# Antibody variants against a phage head-tail adapter protein

The starting design is an antibody Fv, with a heavy chain (HC) and a light chain (LC), modelled against a phage head-tail adapter protein from an unclassified Sphingobium. All structures and binding changes are computed predictions, not measurements.

Target: MSFEPDELDAIHAEFAEPITYTGAGLTAEPITAIPSETDAGAFLGPGKTAKRMTFEIRIVDLPGRPRKGDRIVHETGNWTVIEPDRHRSIDAWILTVEESAP

Starting design: VH: QVQLVQSGAEVKKPGASVKVSCKASGYISSSRSMNWVRQAPGQGLEWMGWIIPINGAANYAQKVQGRVTMTADTSTSTAYMDLRSLRSDDTAVYYCARREYIREGGGYQLKEVWGQGTTVTVSS VL: DIVMTQTPLSLSVTPGQPASISCKSSQSSVDPLLQKARYWYLQKPGQPPQLLIYELSNRVSGVPDRFSGSGSGTDFTLKISRVEAEDVGIYYCMQVIQPPYTFGQGTKVEIK

Predicted structure:
């Protein structure tokens, strides 16, 4: 299913939350992203708990290509990008993240 | 190429409110922040907060928390900073600023655009 | 809050001579990406601030190559290899490591 550009903007405006992004040309830049949380931490057992999140960021909102190691600060915590995936149907990056080491 | 044009100077009494506007030409992304910075006469720069226009998310400096509201109208590419319960130490030039990122070759170039400033004078 | 301390606060330079401005932050970050979250601005008389150097050492497009930035840990430095008349104004360092974003006190640069 393809979205029209104004539909994608409306979805982003409704669901996106503020984050701070570092990488892809940004330095601690406040932007918006749609978070999606997985339950992987709850099912990994004791001592193996790591939150799994994805952040959807519109391609136009990043000056450069996101990479492993980029940083995201969100109200849920500090996150490090482990896998960026480009999704052309929604004109966005889906960034799989893990909790950042302190 | 992007320009930020701010509203004109204001003279206010203590206790009043002021709303400064900042209109962008050539606005490319409503998902990156617009910052507000002020400068009291003869003093340095003080960050007041940012707003992300697409959904109105904002972050305010603690010193002005509770007295400031930042808003934006994406249809007019205009950001607003509303400061209430004015005091004489709010006398300052108020600036809006945003970052532009221009891709060149394998890299990018950062250009930061500032409005011309809006002088707000609070006198008793 | 992160405090940014500039030295010197005032600098009078003979045209064509070098100048150096130091800035110390009260905190740094162990995150290599945030170590670079320090910036230099010039505010010329009667103008808004303009960004000169971002991420410690990158010049904004159009900034002359006589300007250079460097730093590590809590210390970073702006150097002007040969000061020209157009370089007069107040220089500010800034951190965006964490909110509230903060500036140094400013260094006024004048020509002798």
């Amino acid at each position: 299913m393809s979205f029209e550009p104004d539909e994608l903007d409306a979805i982003h405006a409704e669901f996106a939350e503020p984050i701070t992004y570092t990488g892809a040309g940004l330095t601690a830049e406040p932007i918006t992203a749609i978070p999606s949380e997985t339950d992987a931490g709850a099912f990994l057992g004791p001592g193996k708990t790591a939150k799994r999140m994805t952040f959807e960021i519109r391609i136009v909102d990043l000056p450069g290509r996101p990479r492993k190691g980029d940083r995201i600060v969100h109200e849920t915590g500090n996150w490090t990008v482990i896998e960026p995936d480009r999704h052309r149907s929604i004109d966005a990056w889906i960034l799989t993240v893990e909790e950042s080491a302190p | 190429q992007v320009q930020l044009v701010q509203s004109g100077a204001e003279v206010k009494k203590p206790g009043a409110s002021v709303k400064v506007s900042c209109k962008a030409s050539g606005y490319i992304s409503s998902s990156r922040s617009m910052n507000w910075v002020r400068q009291a006469p003869g003093q340095g720069l003080e960050w007041m907060g940012w707003i992300i226009p697409i959904n109105g998310a904002a972050n305010y400096a603690q010193k002005v928390q509770g007295r400031v509201t930042m808003t934006a109208d994406t249809s007019t590419s205009t950001a607003y900073m509303d400061l209430r319960s004015l005091r004489s130490d709010d006398t300052a030039v108020y600036y809006c600023a945003r970052r532009e990122y221009i891709r060149e070759g394998g890299g990018y170039q950062l250009k930061e655009v500032w409005g011309q400033g809006t002088t707000v004078t609070v006198s008793s | 809050d992160i405090v940014m301390t500039q030295t010197p606060l005032s600098l009078s330079v003979t045209p064509g001579q070098p100048a150096s401005i130091s800035c110390k932050s009260s905190q740094s970050s162990v995150d290599p990406l945030l170590q670079k979250a320090r910036y230099w601005y010039l505010q010329k008389p009667g103008q808004p601030p303009q960004l000169l150097i971002y991420e410690l050492s990158n010049r904004v497009s159009g900034v002359p190559d006589r300007f250079s930035g460097s730093g590590s840990g809590t210390d970073f430095t702006l150097k002007i290899s040969r000061v020209e008349a157009e370089d007069v104004g107040i220089y500010y360092c800034m951190q965006v490591i964490q909110p509230p974003y903060t500036f140094g006190q400013g260094t006024k640069v004048e020509i002798k």

Numbering is sequential along each chain. CDR-H1 and CDR-H2 lie against the target strand from Glu29 to Thr32, with CDR-H1 also reaching target Arg58 and Asp61. CDR-H3 meets the target loops around Gly25 and Pro63. Salt bridges join HC Arg99 to target Glu29 and LC Asp31 to target Arg71.

## 1. HC Ser30 to Pro, HC Ser33 to Ala, LC Tyr101 to Lys

With these swaps, binding is predicted to be less favoured than in the starting design, which remains the current lead. HC Ala33 keeps the serine's backbone hydrogen bond to target Pro30. HC Pro30 grazes target Asp9 instead of Arg58, and LC Lys101 makes no stable contact. Hydrogen bonds lost elsewhere, to target Thr32 and Glu29, may explain the decline.

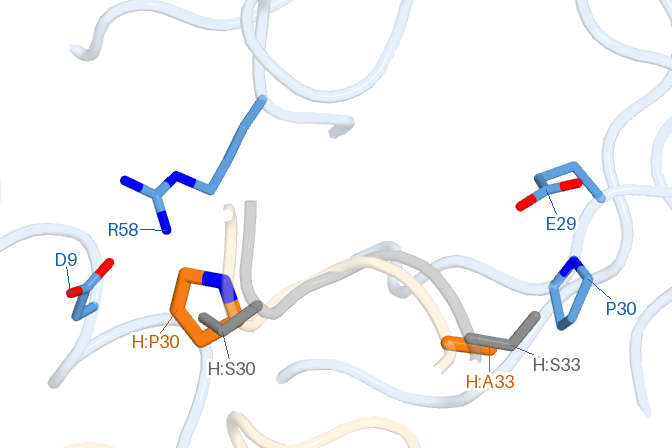
HC Ser33 to Ala and Ser30 to Pro, with old side chains gray, new ones orange, and target Asp9, Glu29, Pro30 and Arg58 blue. These views use one predicted model apiece and draw its polar contacts as dashes; some don't hold up in repeat predictions, and the text doesn't count them.

## 2. HC Ser29 to Asn

This swap makes the antibody a better predicted binder and is carried forward. HC Asn29 retains the hydrogen bond to target Asp61 and adds one to the backbone of target Val60. The longer amide, both donor and acceptor, probably bridges these neighbours better than a hydroxyl.

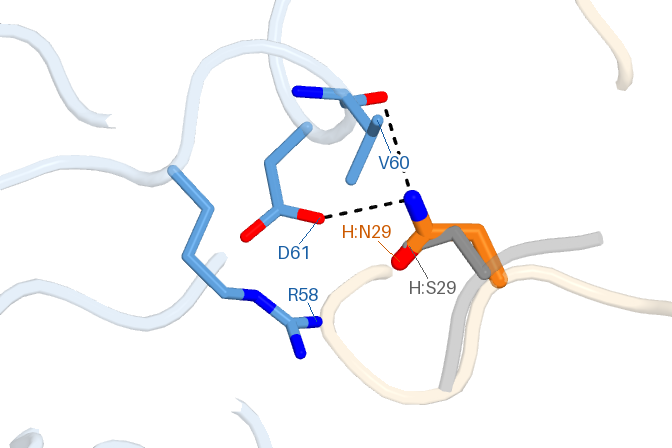
HC Ser29 to Asn, with target Arg58, Val60 and Asp61.

## 3. LC Tyr101 to Lys

Applied alone, this swap yields predicted binding about equal to the current lead's and is not kept. The tyrosine only brushes target Ala28 and Pro30, so little seems lost when lysine fails to engage them. This suggests that the HC swaps caused the decline in variant 1.

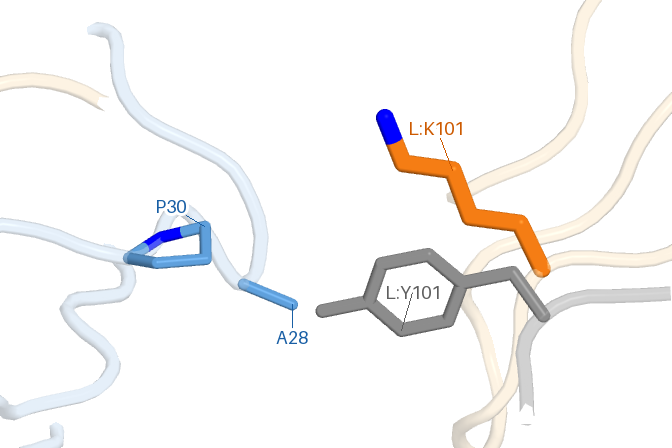
LC Tyr101 to Lys, with target Ala28 and Pro30.

## 4. HC Ala57 to Met, LC Pro32 to Asp

The antibody bearing these swaps is expected to engage the target far less tightly than the current lead. HC Met57 extends the alanine's contact with target Pro18 to Glu17, and LC Asp32 newly skims target Arg71. These contacts do not explain the drop, though removing a proline may loosen CDR-L1.

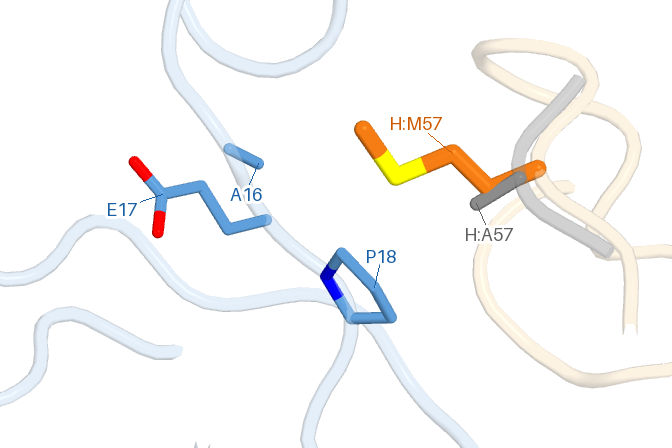
HC Ala57 to Met, with target Ala16, Glu17 and Pro18.

## 5. HC Ser31 to His

Next to the current lead, this variant is predicted to bind worse. The serine hydrogen-bonds to target Thr32 and Asp61. Histidine bonds to target Asp9, Thr32 and Arg58 and rests against His12, but no longer bonds to Asp61. Despite its wider reach, the ring may crowd the site, as HC Ile54 loses contact with target Thr32.

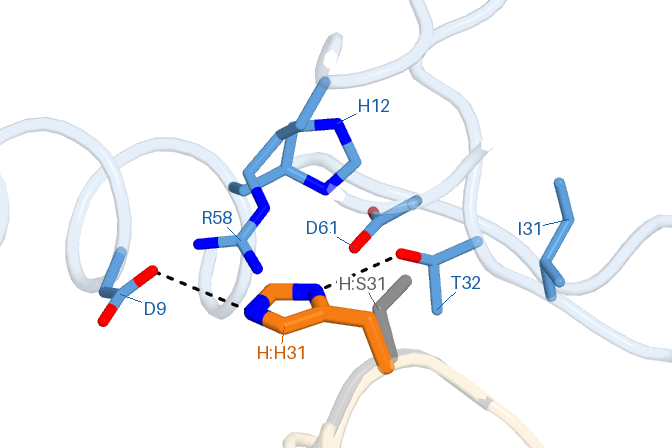
HC Ser31 to His, with target Asp9, His12, Thr32, Arg58 and Asp61.

## 6. HC Arg32 to Leu, HC Arg103 to Lys, HC Tyr108 to Trp

Under these swaps, the modelled interaction is strongly disfavoured relative to the current lead. HC Leu32 stays against target Glu29 but loses Ile31 and the bond to Asp61. HC Lys103 and HC Trp108 give up bonds to the target backbone at Pro63 and Gly25, respectively. CDR-H1 also loses its backbone pairing with the target strand. The combined losses may matter, but no single swap can be blamed.

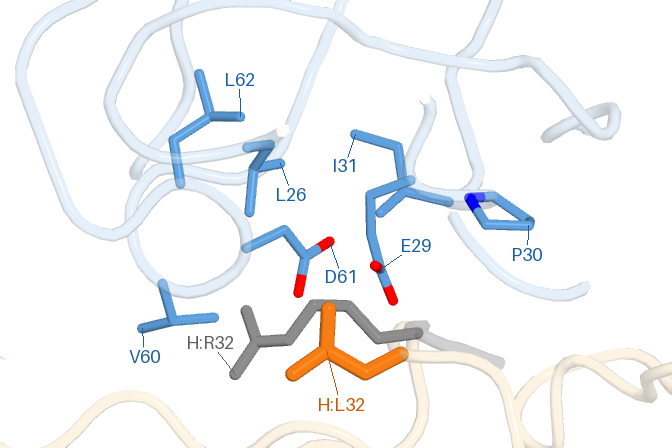
HC Arg32 to Leu, with target Glu29, Ile31 and Asp61.

## 7. HC Ser30 to Thr, HC Ser31 to Gly

Together, these swaps improve predicted binding, and both enter the current lead. HC Thr30, like serine, only grazes target Arg58, while HC Gly31 trades hydrogen bonds to target Thr32 and Asp61 for light contact. The gains appear in CDR-H2, where HC Trp50, Ile54 and Asn55 newly meet target Pro18, Arg58 and Ala13, respectively. Glycine may let the neighbouring loop settle closer, although its effect is not isolated.

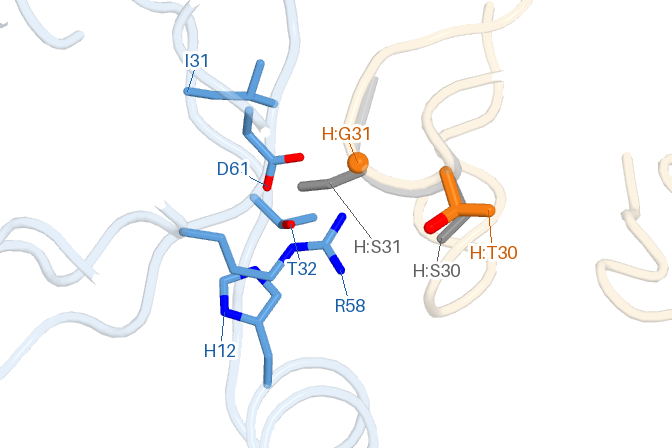
HC Ser31 to Gly and Ser30 to Thr, with target Thr32, Arg58 and Asp61.

## 8. HC Thr30 to Glu, LC Asp31 to Met

Applied to the current lead, these swaps yield a far looser predicted binder. HC Glu30 remains at the fringe of target Arg58. LC Met31 still lies against target Arg71 but, being uncharged, cannot keep the salt bridge. That loss is a plausible cause, though the glutamate may contribute.

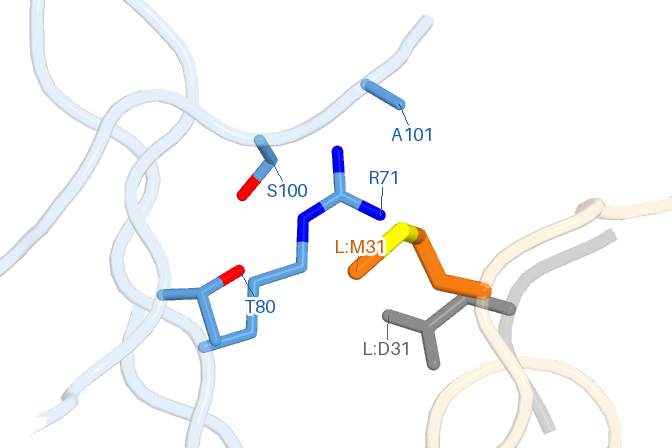
LC Asp31 to Met, with target Arg71, Thr80, Ser100 and Ala101.

## 9. HC Tyr101 to Gly, HC Tyr108 to Leu

This variant is computed to engage the target less tightly than the current lead. HC Gly101 gives up target Leu26 and Glu29 and scarcely reaches Pro63. HC Leu108 keeps target Pro63 and Gly64 but loses Gly25. The smaller residues probably leave these loops poorly covered.

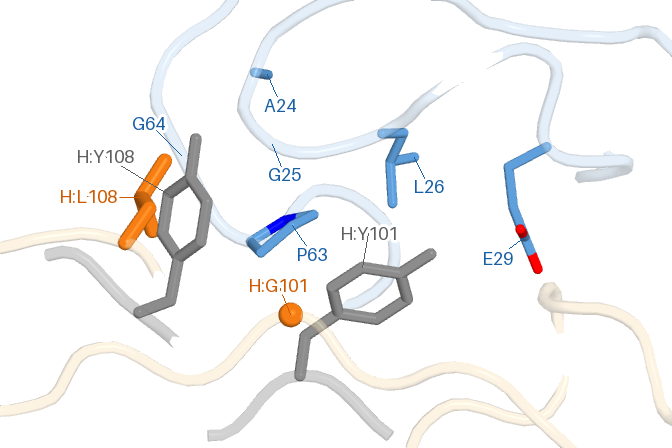
HC Tyr108 to Leu and Tyr101 to Gly, with target Gly25, Leu26, Glu29, Pro63 and Gly64.

## 10. HC Arg103 to Glu

Beside the current lead, this variant is predicted to bind about equally well and is not kept. The arginine only skims target Pro63, and glutamate has no lasting contact. Tolerance of a charge reversal suggests that this side chain contributes little.

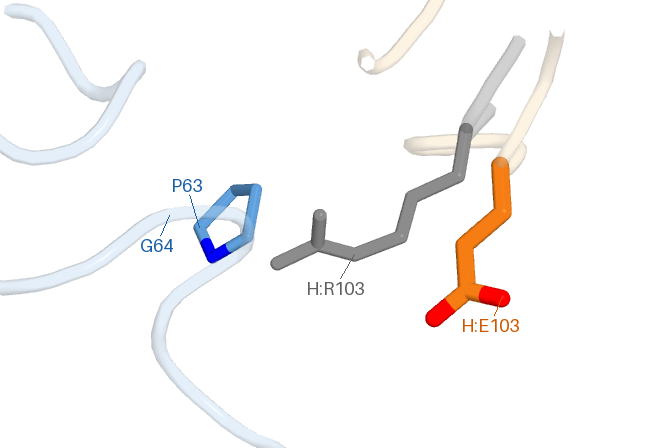
HC Arg103 to Glu, with target Pro63 and Gly64.

## 11. HC Asn55 to Ser, HC Tyr108 to Asn

With this pair, predicted binding is less favoured than in the current lead. HC Ser55 loses the bond to the backbone of target Ala16 and close contact with Ala13. HC Asn108 only brushes target Ala24 and Pro63, whereas tyrosine covers Gly25, Pro63 and Gly64. Either replacement may be too short.

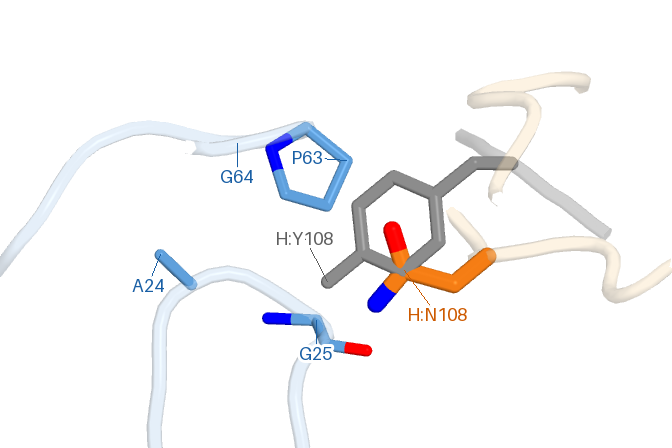
HC Tyr108 to Asn, with target Ala24, Gly25, Pro63 and Gly64.

## 12. HC Ile54 to Met, HC Tyr101 to Phe, LC Ala37 to Val

These swaps make the antibody a worse predicted binder than the current lead. HC Met54 keeps target His12, Ala13 and Arg58 but loses Thr32. HC Phe101, lacking the hydroxyl, no longer bonds to or rests on target Glu29. LC Val37 fits more closely against target Thr27, apparently without compensating. The individual effects are unresolved.

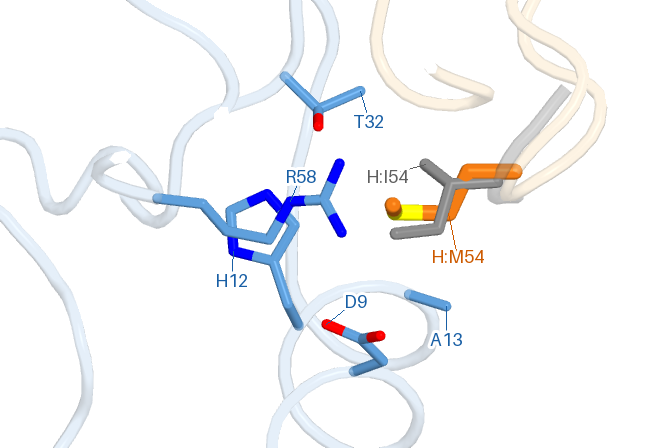
HC Ile54 to Met, with target His12, Ala13, Thr32 and Arg58.

## 13. HC Ser33 to His, HC Ile52 to Phe

Introduced into the current lead, these swaps yield much looser modelled binding. HC His33 keeps contact with target Pro30 and adds a bond to its backbone, while HC Phe52 meets the same residues as isoleucine. The direct contacts therefore do not explain the drop. Added bulk may displace neighbours, since HC Arg32 and Ile54 both lose contacts.

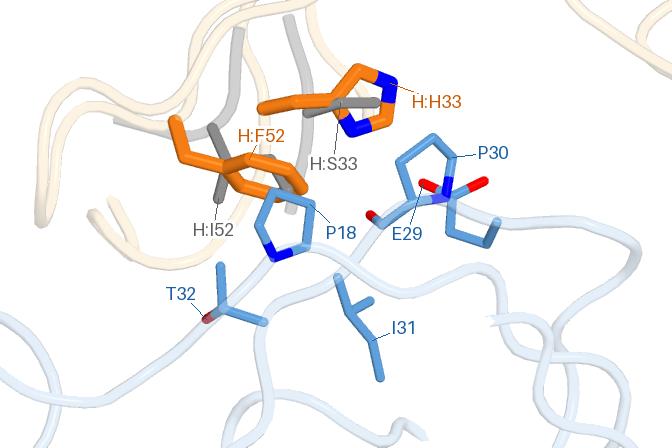
HC Ile52 to Phe and Ser33 to His, with target Pro18, Pro30, Ile31 and Thr32.

## 14. HC Tyr101 to Val, HC Leu110 to His, LC Leu34 to Ile

The antibody bearing these swaps is predicted to engage the target more tightly than the current lead, and all are kept. HC Val101 loses target Glu29 but retains Leu26 and Pro63 and adds Gly25. HC His110 bonds to the backbone of target Gly25, whereas leucine has no stable contact, and LC Ile34 settles against target Thr22. The credit cannot be divided, but the tyrosine's hydrogen bond appears dispensable in this combination.

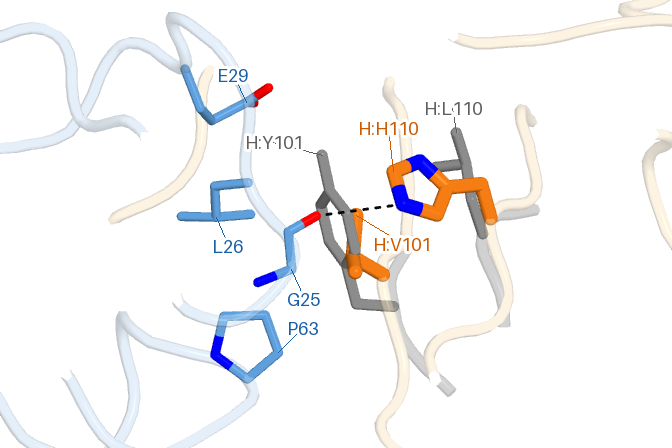
HC Tyr101 to Val and Leu110 to His, with target Gly25, Leu26, Glu29 and Pro63.

## 15. HC Glu112 to Ser, LC Val96 to Ile

Compared with the current lead, this variant is expected to bind about equally well and is not kept. HC position 112 has no stable contact with either side chain. LC Ile96 grazes target Thr27 as well as the Ala28 that valine brushes. Both positions seem peripheral.

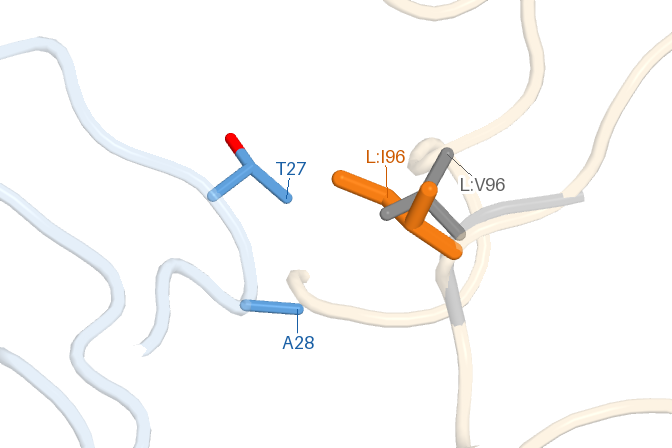
LC Val96 to Ile, with target Thr27 and Ala28.

## The final design and what the target favours

Variant 14 is the best overall, with a confidently modelled interface and far better predicted binding than the start. It carries HC Asn29, Thr30, Gly31, Val101 and His110, plus LC Ile34.

Final design: VH: QVQLVQSGAEVKKPGASVKVSCKASGYINTGRSMNWVRQAPGQGLEWMGWIIPINGAANYAQKVQGRVTMTADTSTSTAYMDLRSLRSDDTAVYYCARREVIREGGGYQHKEVWGQGTTVTVSS VL: DIVMTQTPLSLSVTPGQPASISCKSSQSSVDPLIQKARYWYLQKPGQPPQLLIYELSNRVSGVPDRFSGSGSGTDFTLKISRVEAEDVGIYYCMQVIQPPYTFGQGTKVEIK

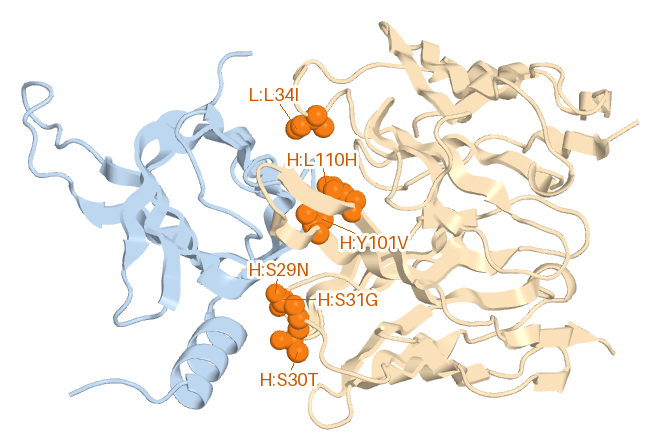
The final complex, with the target pale blue, the binder pale orange and side chains that differ from the start as orange spheres.

The predictions favour an amide at HC 29, bonding to target Arg58, Val60 and Asp61, followed by compact residues at HC 30, 31 and 33. In CDR-H2, they favour keeping branched aliphatic side chains at HC 52 and 54, against the target strand and helix, and an asparagine at HC 55 that reaches the backbone of target Ala16.

Over target Gly25, Leu26 and Pro63, the preferred combination is a compact hydrophobic residue at HC 101, tyrosine at HC 108 and a hydrogen-bonding side chain at HC 110, with LC Ile34 against target Thr22. The best model also keeps an acid at LC 31 facing target Arg71 and a base at HC 99 facing target Glu29, though the latter is never varied.

The predictions discourage bulk at HC 31, 33 and 52, stripping side chains from the CDR-H3 contact patch, neutralising LC Asp31, and replacing HC Arg32, HC Ala57 or LC Pro32. Most of these cautions rest on combined swaps. Overall, close fit appears to matter more to this target than extra contacts from larger side chains.